Side-chain variants of a minibinder against a Xenorhabdus DUF6817 protein

The starting design was an 81-residue helical minibinder that laid its second and third helices against a largely helical face of its target, a DUF6817 domain-containing protein from Xenorhabdus. All structures and outcomes described here were computed, and none was measured in an experiment.

Target sequence: MNLLSQIALSYEIDKSKIYGRHHSAHLIQTAGLLRKHGCRKEVIAAGLIHSIYDSNSIYQNNGVPITDRKNIIDITNKEIEELAYYYSLAHVLEDYNHLVSTIFPKRLIGDLADILVCDIIEQIIWCVDEKKIFTYQDAYEHLHKLSPVISYCRESIKVDYYHYLQTSLS

Starting binder sequence: MIDLEKLRNDIFAEGRAKGMKSYDSKLLLAARYFMKGMDQIEELVEEMGGKLTDEDIQQQEDAVWDLVAEEFKEIGEAAAQ

On binder helix 2, Leu28 sat among the target's Ile49, Ile52, Ile72 and Ile75, while the binder's Leu27, Ala31, Phe34 and Met35 continued the hydrophobic stripe. From helix 3, Trp65 lay across target Ala31, Gly32, Arg35, Ile44 and Leu48. Salt bridges joined binder Asp39 and Glu42 to target Lys41, and binder Asp62 to target Arg35.

The first variant, I11Y, outperformed the starting design by a wide margin in silico and became the current lead. Neither side chain at this helix 1 position made lasting contact with the target, so direct contacts do not explain the gain. The binder did shift, bringing its Tyr23 against target Asp14, which suggests an indirect effect on how the helices were presented.

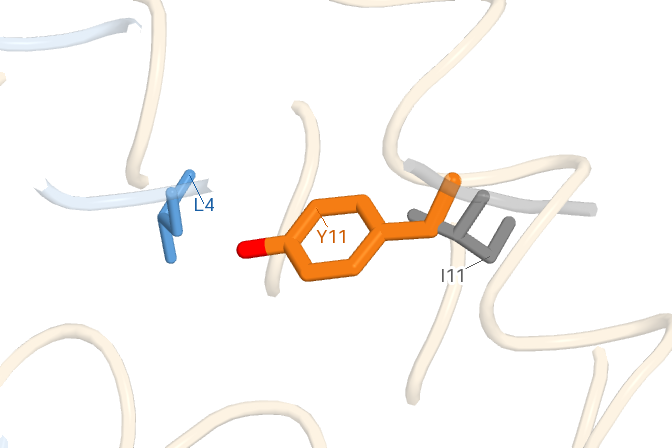
I11Y is shown with target Leu4, with the old side chain in gray, the new one in orange and the target in blue. Only one of the repeated predictions is pictured each time, with dashes for its possible hydrogen bonds; some don't hold up in repeat predictions, and the text doesn't count them.

K21F/L27A was inferior to the current lead by the score. Binder Leu27 had rested against target Ser24, Leu27 and Ile28, whereas alanine, in a shifted pose, only grazed target Leu48 and Ile49. Binder loop position 21 had no stable contact either way. Lost hydrophobic packing is the likelier cause, though the mutations were not separated.

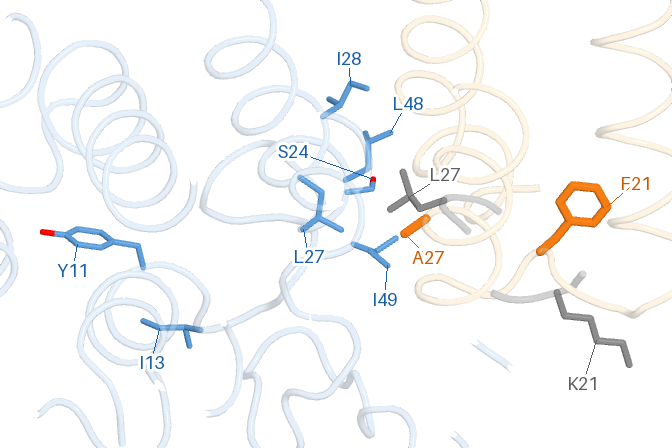
K21F/L27A is shown with target residues including Ser24, Leu27, Ile28, Leu48 and Ile49.

M35R/F72Y was predicted to destabilize the complex. Binder Met35 had fitted between target Lys41, Glu42, Ala45 and Ile80. Arginine kept Ile80 but turned toward target Asn77 and hydrogen-bonded to the Thr76 backbone, perhaps because a positive charge sat poorly beside Lys41. On binder helix 3, Tyr72 retained the phenylalanine's contact with target Ile28 and added Ser24. The pose moved, and either mutation could have contributed.

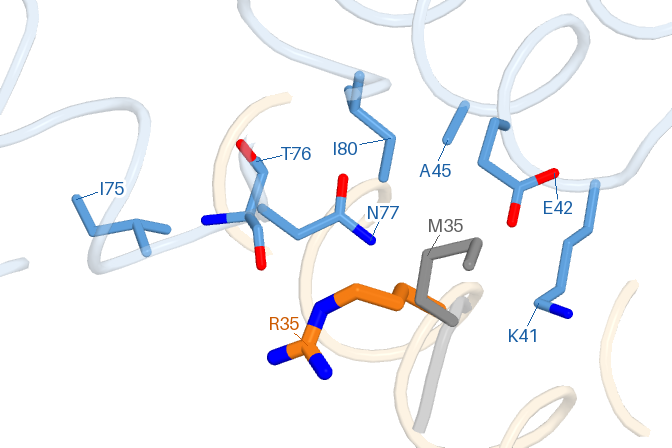
M35R is shown with target Lys41, Glu42, Ala45, Thr76, Asn77 and Ile80.

R32L/A69I underperformed in silico. On binder helix 2, Arg32 had hydrogen-bonded to the backbone of target Asp74 and Ile75. A leucine side chain cannot do that, and it merely brushed Ile75. Position 69 on binder helix 3 remained at the fringe of target Ile28. The missing hydrogen bonds may explain the accompanying shift, which separated binder Ala31 from target Leu48 and binder Trp65 from target Ile44.

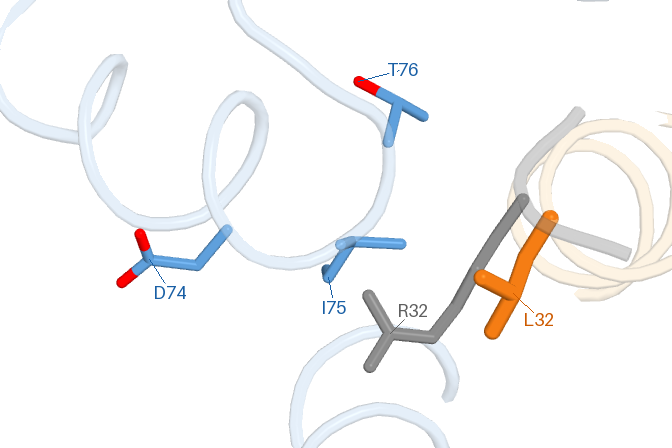
R32L is shown beside target Asp74, Ile75 and Thr76.

With Y23H/W65R, the design was far inferior by the score and could not be placed reliably on the target. Binder Tyr23 had touched target Ile13, Asp14 and Ser24, while binder Trp65 had covered the broad patch around target Gly32. Exchanging that flat indole for a flexible, charged chain plausibly removed an anchor, although the histidine may share the blame.

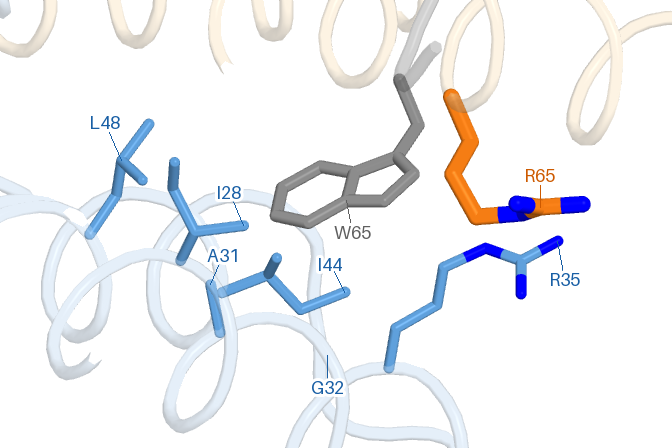
W65R is shown with target Ile28, Ala31, Gly32, Arg35, Ile44 and Leu48.

F12Y/G76Y was predicted to stabilize the complex, and both mutations joined I11Y in the current lead. Position 12 on binder helix 1 made no persistent contact before or after. On helix 3, Tyr76 reached target Ala25, Gln29 and Trp126, where glycine had engaged nothing. The binder also resettled, with its Ala79 meeting target Arg21 and Trp126 and its Tyr23 leaving target Asp14 and Ser24. The added surface may have helped, but so might an indirect effect of Tyr12.

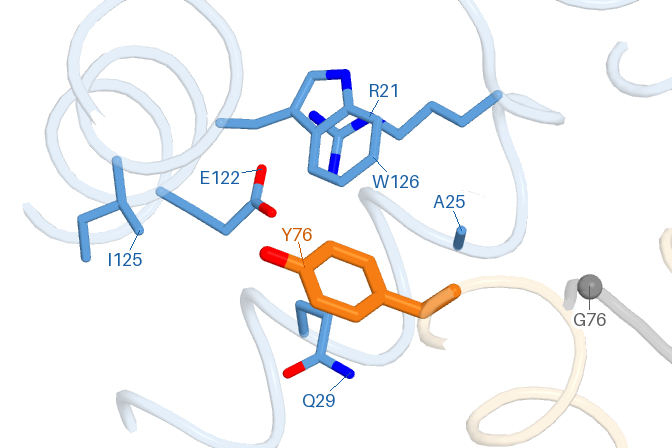
G76Y is shown near target Arg21, Ala25, Gln29 and Trp126, with the old binder overlaid on the new pose.

L27Q/A69I underperformed badly in silico. Binder Leu27 had been touching target Ser24, Leu27 and Leu48, of which glutamine kept only Leu27. Binder Ile69 met target Ile28, as alanine had. A polar amide probably suited this greasy site poorly, consistent with the earlier L27A result. However, A69I had now appeared in two unfavorable variants and could not be assumed harmless.

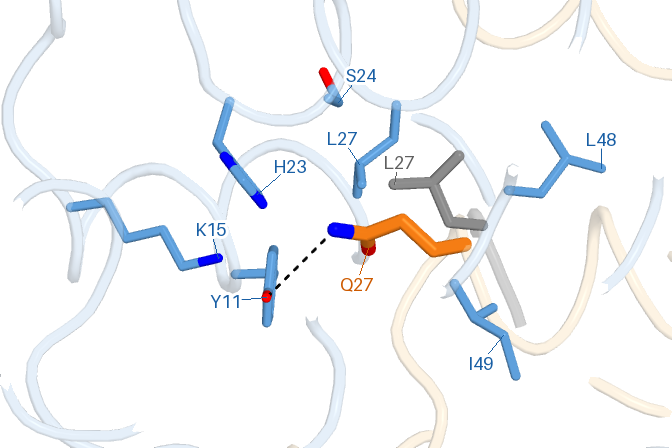
L27Q is shown among target residues including His23, Ser24, Leu27 and Leu48.

S25R/F34D was predicted to destabilize the complex severely, and no trustworthy binding arrangement emerged. Binder Ser25, on helix 2, had lacked a regular partner, but Phe34 had lain against target Lys41 and Ile44. Despite the nearby lysine, aspartate was probably too short and too costly to desolvate to replace the ring. The arginine's share is unknown.

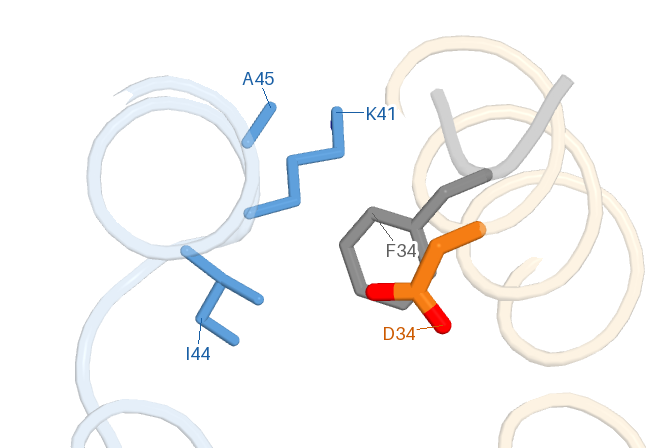
F34D is shown with target Lys41, Ile44 and Ala45.

By the score, W65E/F72Q was far inferior, and its position on the target was left uncertain. Both binder aromatics had contacted target Ile28, with the tryptophan extending across to target Ile44 and Leu48. Making both polar presumably stripped helix 3 of its main hydrophobic hold.

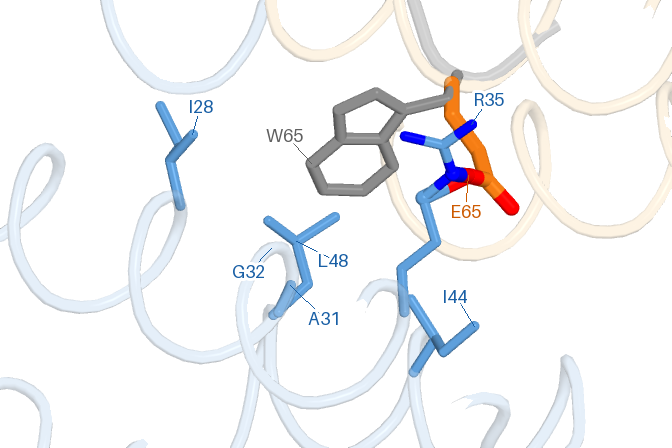
W65E is shown with target Ile28, Ala31, Gly32, Arg35, Ile44 and Leu48.

D24P/Y76G outperformed the current lead in silico and replaced it, keeping Tyr11 and Tyr12. Binder Asp24 had touched target Tyr11 and Ile13, close to the like charge of target Asp14. In the new pose, proline nestled against the target loop of Asn62, Gly63 and Val64. The restored binder Gly76 gave up the tyrosine's packing but made backbone hydrogen bonds to target His22 and Ser24, while binder Tyr23 hydrogen-bonded to target His23 and the Ser24 backbone. Relief of repulsion, proline's suitability near the start of a helix and glycine's close approach could all have contributed.

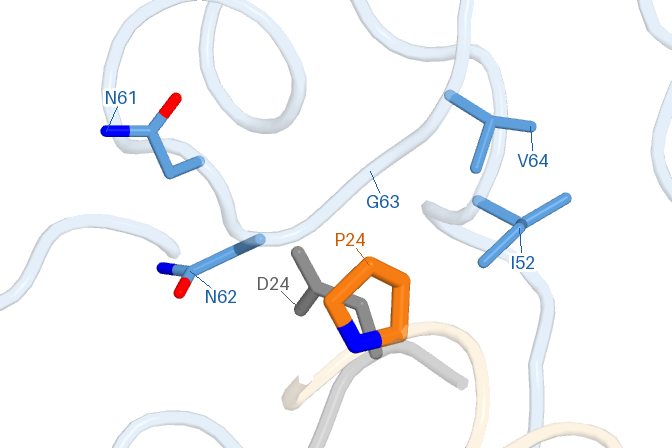
D24P is shown with target Ile52 and Asn61 through Val64, with the old binder overlaid on the new pose.

For L28W/A80Y, the prediction was a strongly destabilized complex. Binder Trp28 stayed near target Ile52, Ile72 and Ile75, but lost Ile49 and reached target Tyr11 and Val64. At the end of binder helix 3, Tyr80 met target Ser16, Lys17 and His22, where alanine had only skimmed His22. Meanwhile, binder Tyr23 and Pro24 both lost target Asn62. The indole may have been too bulky for the leucine's pocket, though Tyr80 could also have disturbed the fit.

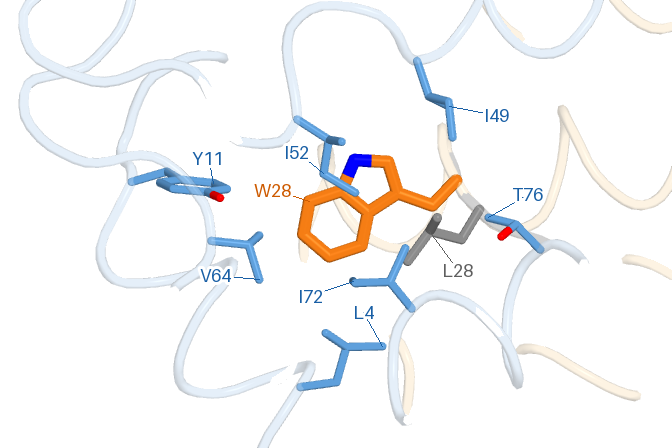
L28W is shown among target Tyr11, Ile49, Ile52, Val64 and Ile72.

K73Y was essentially level with the current lead by the score and was not kept. On binder helix 3, lysine had scarcely reached target Ser24, whereas tyrosine lay against target Ala25 and Ile28 and hydrogen-bonded to Gln29. These contacts looked reasonable and do not explain the lack of benefit.

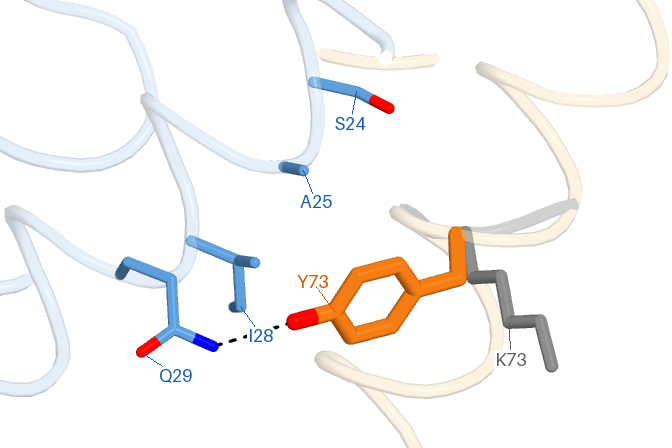
K73Y is shown with target Ser24, Ala25, Ile28 and Gln29.

F34W/D62E left the predicted stability about unchanged, so the current lead stood. Binder Trp34 covered target Lys41, Ile44, Ala45 and Leu48, just as phenylalanine had, and added a hydrogen bond to the Lys41 backbone. Binder Glu62 lost the aspartate's salt bridge to target Arg35. Either both changes mattered little, or a gain offset a loss.

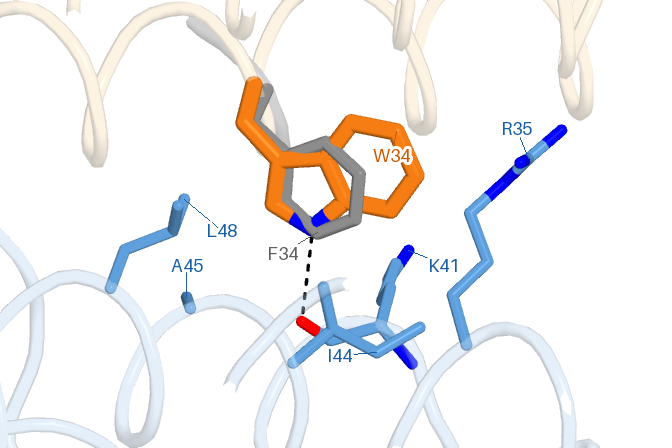
F34W is shown with target Arg35, Lys41, Ile44, Ala45 and Leu48.

In silico, S25D/A31V performed much like the current lead and was not carried forward. Binder position 25 remained disengaged. Binder Ala31 had touched target Leu48, and valine extended that to Ala45, Ile49, Thr76 and Ile80. There seemed to be room for a slightly larger hydrophobic group, with no net reward in this pairing.

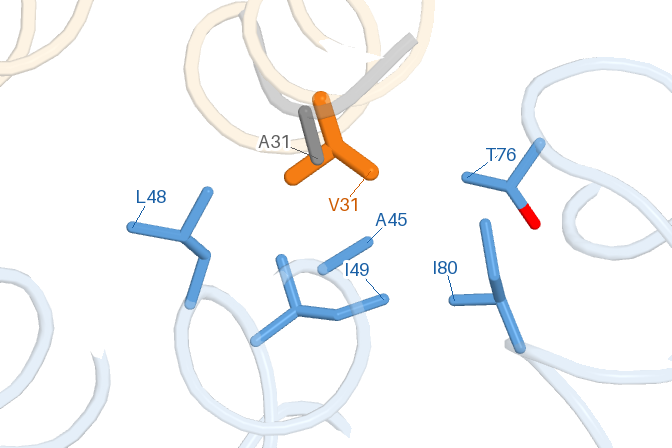
A31V is shown among target Ala45, Leu48, Ile49, Thr76 and Ile80.

F72T was far inferior by the score. Binder Phe72 had spanned target Ser24, Leu27, Ile28 and Leu48, with its backbone hydrogen-bonded to Ser24, and threonine retained only Ile28. The binder moved, and its Tyr23 lost target His23 and Asn62. Here the cost belonged to a single mutation, suggesting that the ring both filled a hydrophobic patch and held neighboring contacts in register.

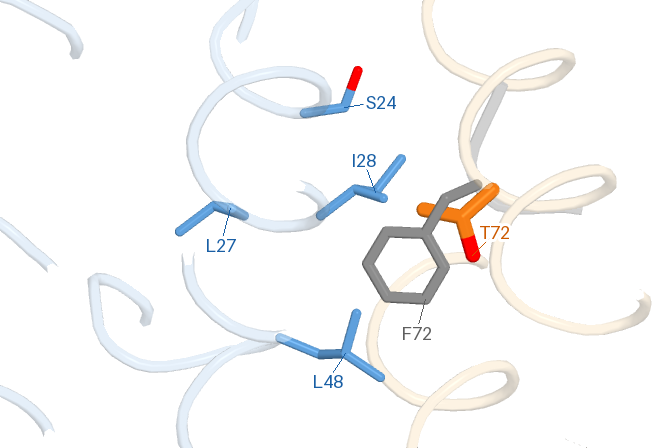
F72T is shown with target Ser24, Leu27, Ile28 and Leu48.

The best design overall carried I11Y/F12Y/D24P, with position 76 back at glycine. It was far superior to the start by the score, and its interface was predicted with confidence.

Final binder sequence: MIDLEKLRNDYYAEGRAKGMKSYPSKLLLAARYFMKGMDQIEELVEEMGGKLTDEDIQQQEDAVWDLVAEEFKEIGEAAAQ

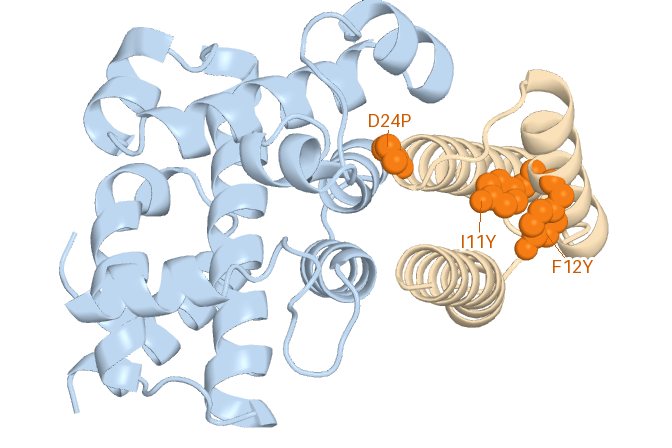
The whole final complex is shown with the target in pale blue, the binder in pale orange and the I11Y/F12Y/D24P side chains as orange spheres.

Against this target, the predictions favored a hydrophobic binder face built from Leu27, Leu28 and Met35, alanine or valine at 31, and aromatic rings at 34, 65 and 72. Of these, only Phe72 was tested alone. Around that core, they favored binder Arg32 bonding to the target backbone, Tyr23 reaching target His23, and the pairing of binder Pro24 with Gly76. Tyrosine at binder position 11 helped greatly without a steady contact of its own. The changes to avoid appeared to be shrinking the core side chains, making them polar or charged, and crowding the target's isoleucine pocket from binder position 28, while extra contacts at the rim did not by themselves improve predicted binding.